User: The binder covers a patch of helices, strands and loops on a CopY family transcriptional regulator from an unclassified Streptomyces. It is a minibinder of 93 residues.

The target sequence is: MADRTTGGAGHSRRRGRGALEAEMLGALRQASTPATVGWVQERLGGDLAYTTVMTILTRLHAKGAVVRERVGQSFQWTLISRGAP

The starting design is: NNFFPASGLILTEDEKQFLKQALEELQNIDDYEEDEKHEITLDSLEVTTQYLKEHGNELYKKVKKMLEKLEKSKSYDDVYEFMDIIREILKQQ

Modelled complex:
């Protein structure tokens, strides 16, 4: 009885929250200025719902991974970069 | 003048846009799979609770109870009331 695991079939691109969160952090790391929600949407492919982007940013803010700044009538978001022990 | 006005909620454009689009998703909820329906509703309740709480608006207590009920029982009984809350908030902007 030999059981060999073959490579998985192509997995669909899904809105997995962990994968999206990691992609968002990567995009914010590359941003040279504070980012708007629109910038984040466009950077991540442009097909993400606004509610998805805002939900993840709100959760990252609650975790202390990003800061949120009010600029006029909008928020801009910046990655917190800390050398924590 | 340390009154706590229930109708004094002033949202940023980003917060308003979140609520508008969350409302649209909830209005079209039958277009989603059951797992997506649960996730959309839960996320909408969670973020709305956070926005109201950050603004010091006491409606967050009601929305939080709706969130807790959904988490415990997976009951969608409150969804239309939640949508009406969103509509009311947006009207006051």
């Amino acid at each position: 009885m030999a059981d060999r695991t073959t490579g998985g079939a192509g997995h669909s691109r899904r809105r997995g929250r962990g994968a999206l969160e990691a992609e968002m952090l990567g995009a914010l790391r590359q941003a040279s200025t504070p980012a708007t929600v629109g910038w984040v949407q466009e950077r991540l492919g442009g097909d993400l719902a606004y509610t998805t982007v805002m939900t993840i940013l709100t959760r990252l803010h609650a975790k202390g991974a990003v800061v949120r700044e009010r600029v006029g009538q909008s928020f801009q978001w910046t990655l917190i970069s800390r050398g924590a022990p | 003048n340390n009154f706590f006005p229930a109708s004094g909620l002033i949202l940023t454009e980003d917060e308003k846009q979140f609520l508008k689009q969350a409302l649209e998703e909830l209005q079209n909820i039958d277009d989603y799979e059951e797992d997506e329906k649960h996730e959309i509703t839960l996320d909408s309740l969670e973020v709305t609770t956070q926005y109201l709480k950050e603004h010091g608006n006491e409606l967050y207590k009601k929305v939080k109870k709706m969130l807790e009920k959904l988490e415990k029982s997976k009951s969608y009984d409150d969804v239309y009331e939640f949508m009406d809350i969103i509509r009311e908030i947006l009207k006051q902007q």

What does that surface offer?

Reply: The target presents a helical face carrying Tyr50, Thr51, Met54, Thr55 and Thr58, beside a stretch of loop and strand from Arg70 to Phe75. Its Arg17, Arg59 and Arg68 add positive charge. The binder's first helix and preceding loop meet Tyr50, Thr51 and that stretch, while its second helix faces Thr55 and those three arginines. All structures and outcomes here are model predictions, plausible but never checked by experiment.

User: Each step swaps binder residues in the running best, initially the starting design. What does Gln17Arg + Tyr51His do?

Reply: It is expected to reduce affinity sharply. The binder's Gln17 rests on target Tyr50, and its Tyr51 grazes target Met54 and Thr58. The variant has no reliable placement, so neither swap can be singled out.

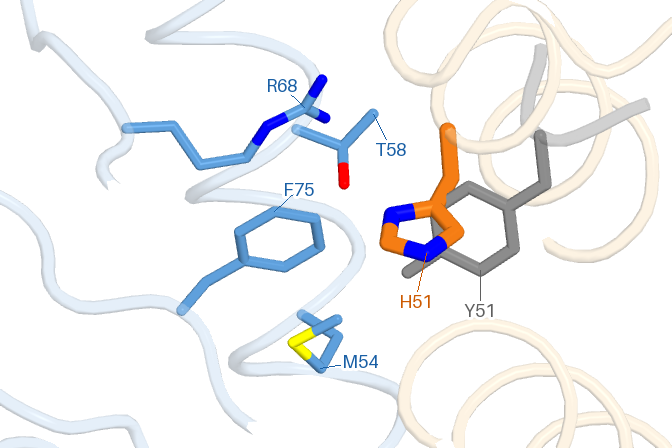
Tyr51His laid onto the earlier pose near target Met54 and Thr58, with the old side chain gray, the new one orange and target residues blue. Dashes in these pictures mark polar contacts in a single prediction; the text goes by what most predictions agree on, which may be fewer bonds.

User: How about Leu11Val + Glu46Gln?

Reply: This pair is computed to be highly unfavorable. Binder Leu11 only brushes target Gln73, while Glu46 forms a salt bridge with target Arg59. Glutamine cannot supply that charge, but with no trustworthy pose the cause stays open.

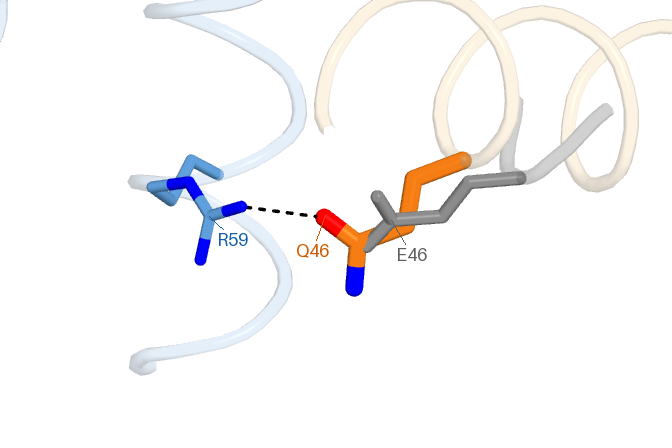
Glu46Gln beside target Arg59.

User: And Glu15Asp + Ala22Leu + Val47Thr?

Reply: A much weaker binder is expected. Beforehand, binder Glu15 lies against target Phe75, Ala22 skims target Thr51, and Val47 sits on target Thr55. The swaps shorten the first, enlarge the second and make the third polar, and no clear binding arrangement emerges.

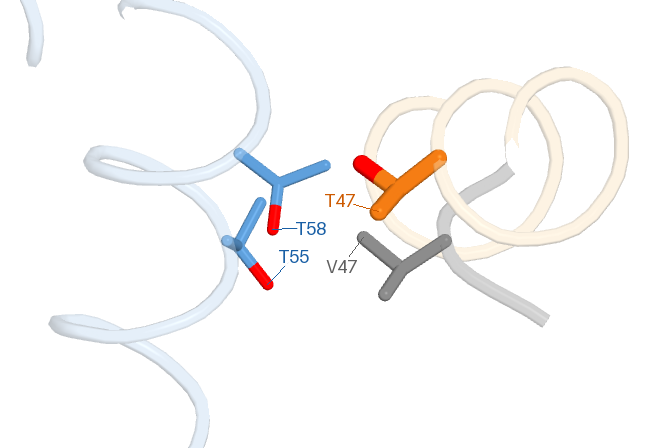
Val47Thr near target Thr55 and Thr58.

User: What about just Glu15Asp + Ala22Leu?

Reply: That is computed to be unfavorable, though less so than the triple swap, and the pose is again uncertain. Aspartate may reach target Phe75 poorly, or leucine may crowd target Thr51. The comparison suggests that Val47Thr adds its own cost, perhaps because a hydroxyl suits that packing site less than a methyl.

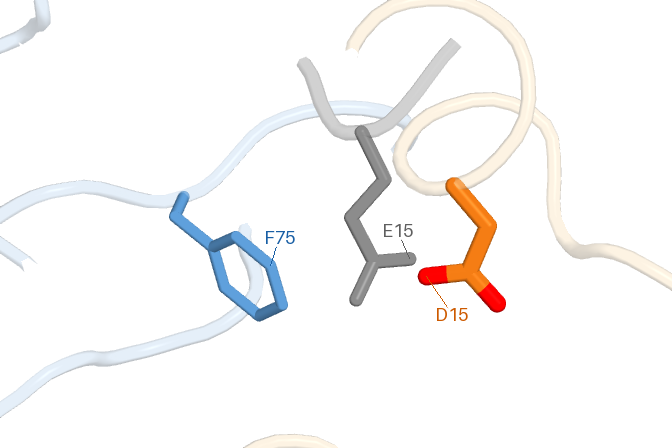
Glu15Asp laid onto the earlier pose beside target Phe75.

User: What happens with Asp14His + Gln21Arg?

Reply: Affinity is expected to fall steeply. Binder Asp14 hydrogen-bonds to target Tyr50 and the backbone of Phe75, and touches Ser74, while binder Gln21 leans on that same tyrosine. A histidine ring may not fit where the small carboxylate does, though the variant cannot be placed well enough to tell.

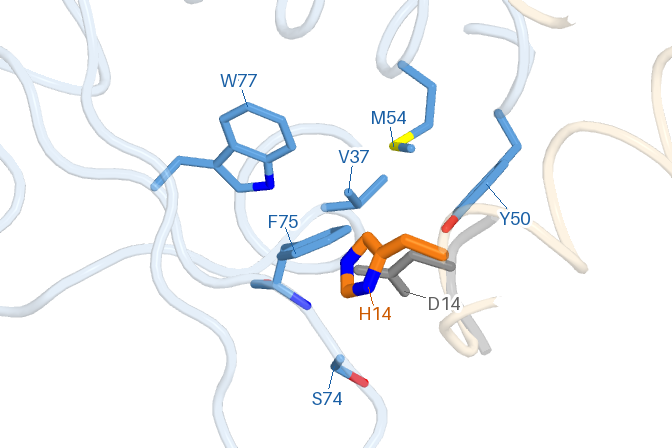
Asp14His laid onto the earlier pose among target Tyr50, Ser74 and Phe75.

User: How does Leu42Lys + Asp43Ser fare?

Reply: It is expected to enhance affinity, and it becomes the running best. Binder Ser43 keeps the aspartate's contact with target Thr55 but gives up its salt bridge to target Arg17. Lys42, replacing a leucine with no lasting contact, sits near the like charge of target Arg59. Neither change looks helpful alone, but binder Glu39 gains a salt bridge to Arg59 and binder Tyr51 settles against target Met54, which may explain the benefit.

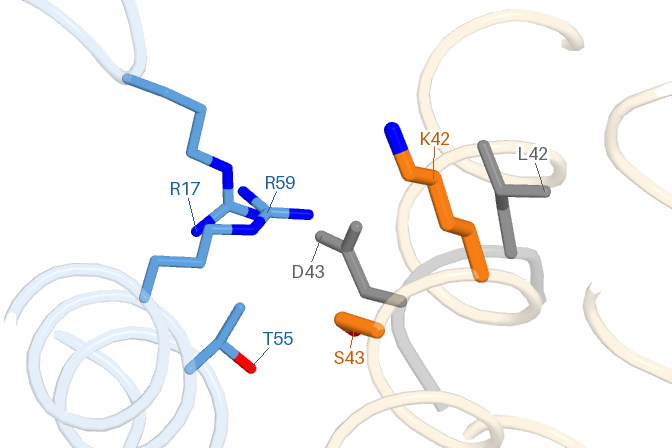
Asp43Ser + Leu42Lys near target Arg17, Thr55 and Arg59.

User: Building on that, what about Glu13Trp + Phe18Leu + Gln50Gly?

Reply: The combination is computed to be strongly unfavorable, with no dependable pose. In the running best, binder Glu13 pairs backbones with target Gln73, Phe18 covers target Thr51 and Met54, and Gln50 touches target Thr58. Losing the phenyl ring could cost packing, and glycine could loosen the second helix, but the effects are inseparable.

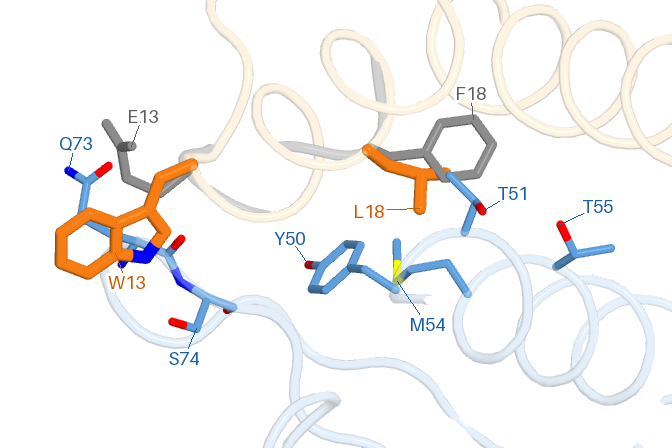
Phe18Leu + Glu13Trp laid onto the earlier pose near target Thr51, Met54 and Gln73.

User: And Gln17Arg + Tyr51Ile + Tyr60Ala?

Reply: This is expected to be a much stronger binder, and all three swaps carry forward. Binder Arg17 lies on target Tyr50 as the glutamine did, Ile51 loses the tyrosine's contact with target Met54, and position 60 has no steady contact either way. Binder Gln21 moves from target Tyr50 to Thr51, and Asp14 loses its backbone hydrogen bond to Tyr50. These contacts do not explain the gain. They come with the same Gln17Arg as the first step, so that swap is not harmful in every setting.

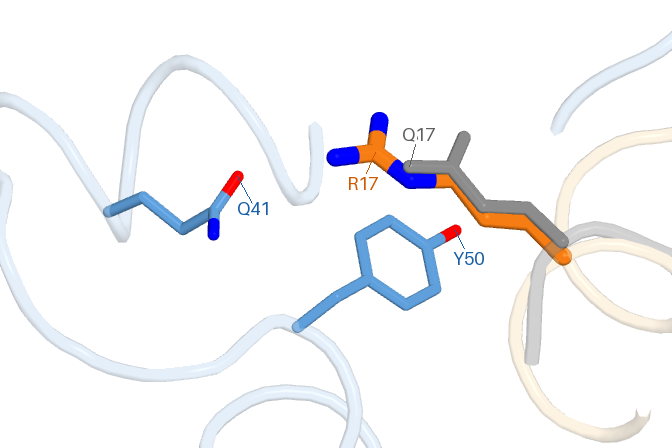
Gln17Arg near target Gln41 and Tyr50.

User: What does Asp14Tyr + Phe18Tyr give?

Reply: A large loss of affinity is expected, and the binder's position becomes uncertain. A bulky ring replaces the carboxylate that bonds to target Tyr50 and the Phe75 backbone, while a hydroxyl joins the ring lying over target Thr51 and Met54. Either could disrupt a close fit.

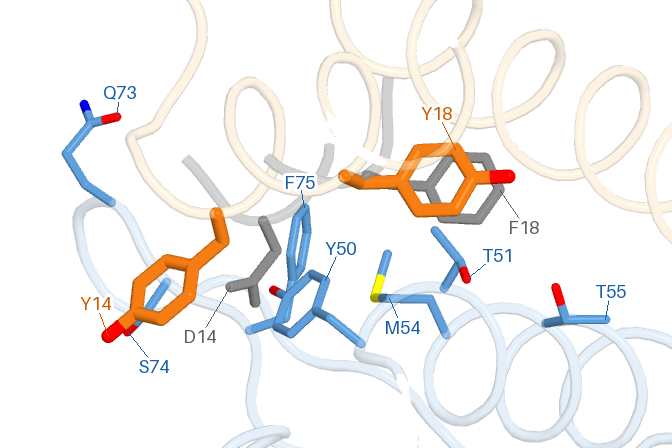
Asp14Tyr + Phe18Tyr among target Tyr50, Thr51, Met54 and Phe75.

User: How about Thr12Ile + Gln21Gly?

Reply: It is computed to be highly favorable and becomes the running best. Binder Ile12 keeps the threonine's contacts with target Arg70, Gln73 and Phe75 and adds Ser74, while Gly21 all but lets go of target Thr51. The backbones of binder Glu13 and Asp14 gain hydrogen bonds to target Gln73. The larger, nonpolar isoleucine may seat the loop more snugly, although glycine could also contribute.

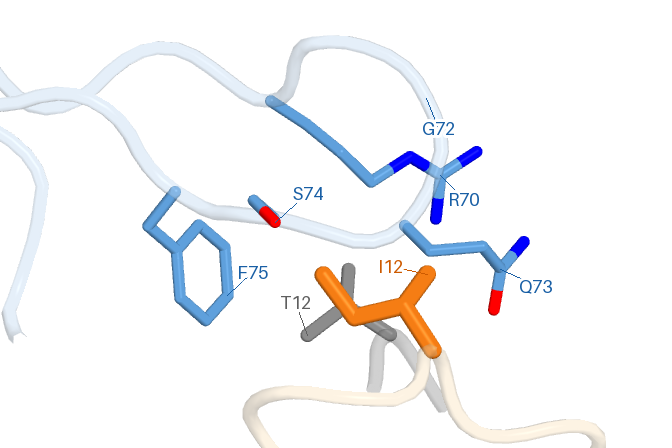
Thr12Ile against target Arg70, Gln73, Ser74 and Phe75.

User: What follows from Phe18Leu + Ser43Leu?

Reply: The variant is expected to be a far weaker binder. Its pose shifts: binder Leu18 keeps target Met54 but trades Thr51 for Phe75, and Leu43 leaves target Thr55 for Thr58 and Arg59. Binder Ile12 loses target Phe75, and Glu25 abandons target Thr51 for a salt bridge with target Arg17. Shrinking one side chain while enlarging the other seems to upset the fit.

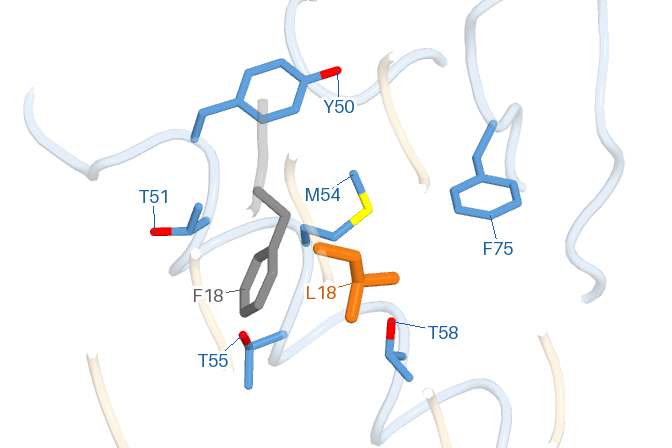
Phe18Leu near target Thr51, Met54 and Phe75.

User: And Glu13Gln + Arg17Phe?

Reply: Predicted affinity is about unchanged, so the running best stays. Binder Gln13 retains the hydrogen bonds to target Gln73, which use the binder's backbone, and Phe17 rests on target Tyr50 as arginine did. Neither charge appears essential.

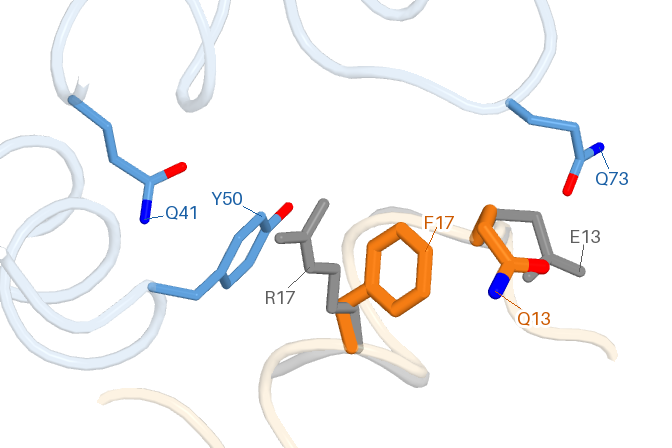
Glu13Gln + Arg17Phe beside target Gln73 and Tyr50.

User: What about Glu25Ile + Glu39Tyr?

Reply: These swaps are expected to reduce affinity. Binder Ile25 still touches target Thr51 but cannot hydrogen-bond to it. Tyr39 still lies against target Arg17, but the salt bridges to that residue and Arg59 disappear. Packing alone apparently does not replace the polar interactions.

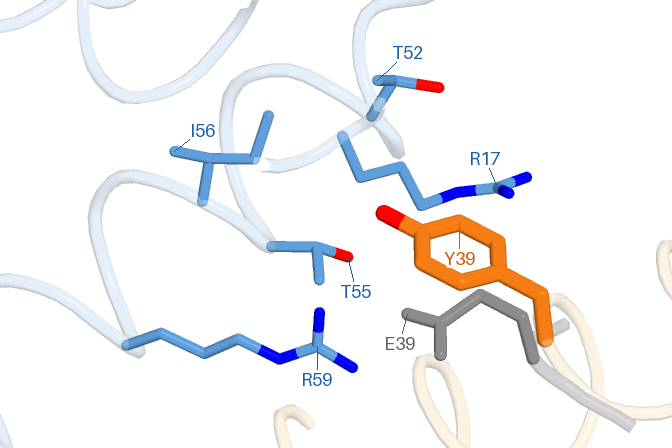
Glu39Tyr near target Arg17 and Arg59.

User: How does Ile12Phe + Glu13Arg + Glu46Val turn out?

Reply: It is computed to be very unfavorable. Binder Phe12 keeps target Arg70 and Phe75 but loses Gln73 and Ser74. Arg13 retains only part of the hydrogen bonding to Gln73, and Val46 loses target Arg59 altogether. Binder Lys42 no longer sits close to that arginine, but any relief seems outweighed by the lost contacts.

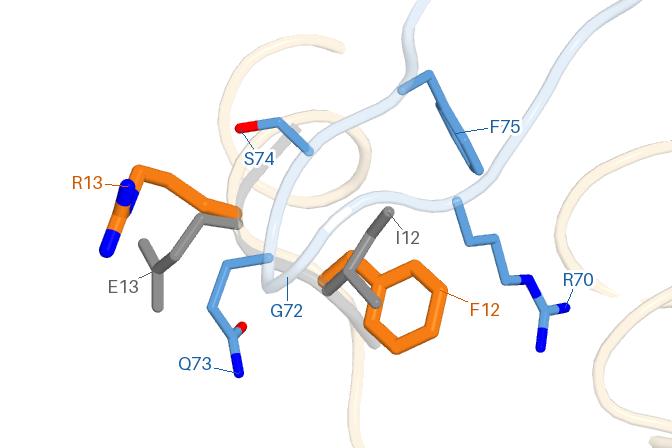
Ile12Phe + Glu13Arg near target Arg70, Gln73 and Phe75.

User: And Glu13Gln + Glu46Met?

Reply: This is computed to be roughly neutral and is not carried forward. Binder Gln13 again preserves the bonds to target Gln73. Met46 exchanges the salt bridge for packing against target Thr58 and Arg59, Ser43 gains a hydrogen bond to Arg59, and Glu39 loses its bridge to target Arg17. The charge at binder position 46 therefore seems replaceable when other contacts compensate.

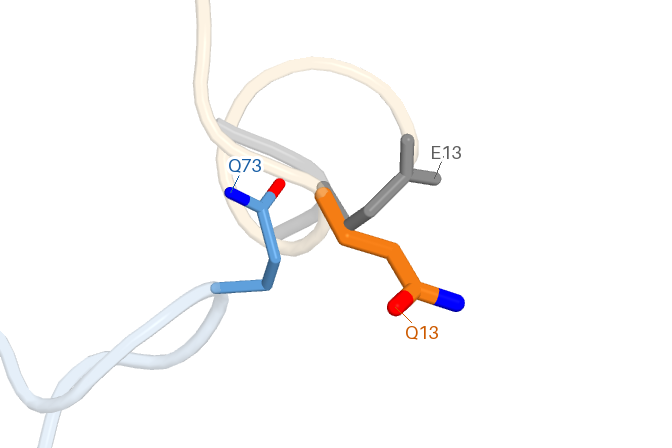
Glu13Gln beside target Gln73.

User: What if Ile12Thr + Ser43Asp restores two starting residues?

Reply: A weaker binder is expected. Binder Thr12 loses target Gln73 and Ser74, and the recently gained backbone hydrogen bonds from Glu13 and Asp14 vanish even though Gly21 remains. That supports a role for isoleucine in seating the loop. Binder Asp43 forms salt bridges with target Arg17 and Arg59, but Glu39 loses Arg59, so the two acids may compete.

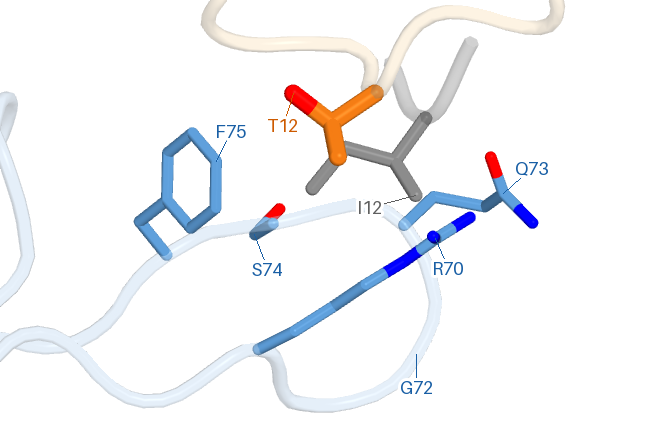
Ile12Thr near target Arg70, Gln73, Ser74 and Phe75.

User: What does Asp14Leu + Glu15Tyr + Glu46Gln do?

Reply: It is expected to reduce affinity greatly, and no convincing pose remains. Leucine cannot make binder Asp14's side-chain hydrogen bonds, tyrosine adds bulk where Glu15 meets target Phe75, and glutamine removes the charge facing target Arg59. Every replacement of Asp14 so far accompanies a large predicted loss, though always alongside other swaps.

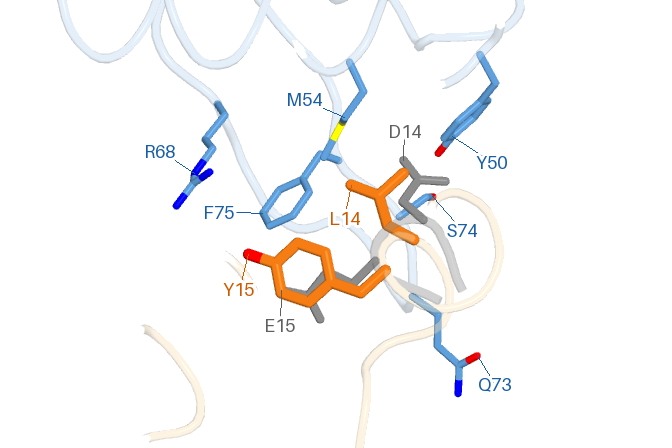
Asp14Leu + Glu15Tyr near target Tyr50, Ser74 and Phe75.

User: How about Glu13Ile + Arg17Pro?

Reply: The pair is computed to be severely unfavorable. Binder Pro17 still touches target Tyr50, and Phe18 now does too, but Ile13 and Asp14 each lose backbone hydrogen bonding to target Gln73. Proline lacks the amide hydrogen a helix needs, so it may distort this end of the binder's first helix.

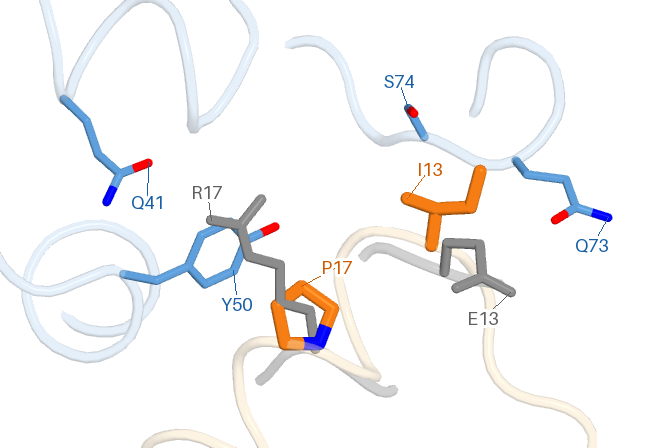
Glu13Ile + Arg17Pro near target Gln73 and Tyr50.

User: And Glu13Lys + Phe18Leu + Glu54Asp?

Reply: Much weaker binding is expected. Binder Lys13 keeps the bonds to target Gln73, and Asp54 keeps the salt bridge to target Arg68. Leu18 holds target Met54 but loses Thr51, as does binder Glu25, and Ser43 leaves target Thr55. Binder Asp14 gains packing on target Tyr50 and Met54. The recurring loss at Thr51 points toward Phe18Leu, without isolating it.

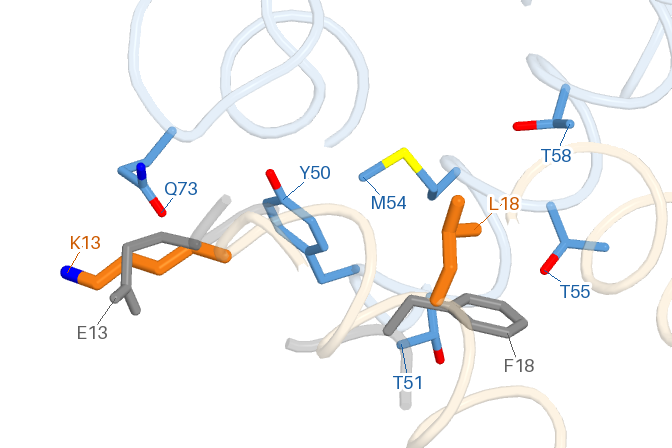
Phe18Leu + Glu13Lys near target Thr51, Met54 and Gln73.

User: Which design comes out best overall?

Reply: The one carrying Thr12Ile + Gln17Arg + Gln21Gly + Leu42Lys + Asp43Ser + Tyr51Ile + Tyr60Ala. It is expected to be a much stronger binder than the starting design, and its interface is predicted with confidence.

Its sequence is: NNFFPASGLILIEDEKRFLKGALEELQNIDDYEEDEKHEITKSSLEVTTQILKEHGNELAKKVKKMLEKLEKSKSYDDVYEFMDIIREILKQQ

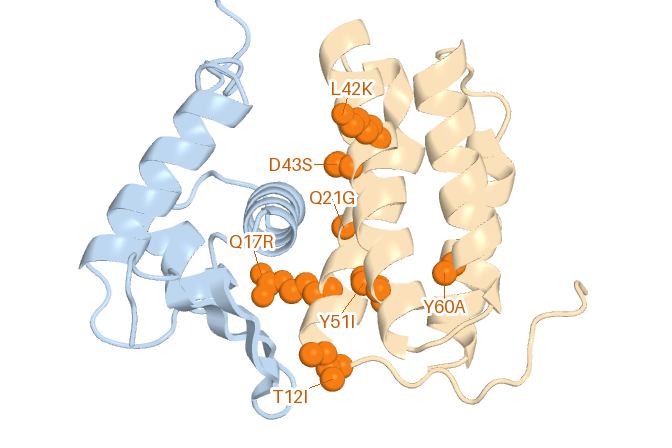
The whole final complex, with the target pale blue, the binder pale orange and side chains that differ from the start as orange spheres.

User: So what does this target want from a binder?

Reply: The predictions favor a close fit along the target's Arg70 to Phe75 stretch, with isoleucine at binder position 12 and backbone hydrogen bonds from positions 13 and 14 to target Gln73. They favor aspartate at 14, bonding to target Tyr50 and the Phe75 backbone, and phenylalanine at 18, spanning target Thr51 and Met54. Binder position 13 accepts glutamate or glutamine, and position 17 accepts arginine or phenylalanine against target Tyr50.

Elsewhere on the binder, they favor Glu15 against target Phe75, Glu25 bonding to target Thr51, and a small serine at 43 with valine at 47 over target Thr55. Acids at 39 and 54 complement the target's arginines, while position 46 can meet target Arg59 with glutamate or methionine.

The predictions argue against replacing binder Asp14 or Phe18, putting proline in the first helix, adding bulk at 43, or stripping the polar groups from 25 and 39. They also caution against assuming that an extra salt bridge helps. Because the swaps come in groups, each preference for a single position remains an inference.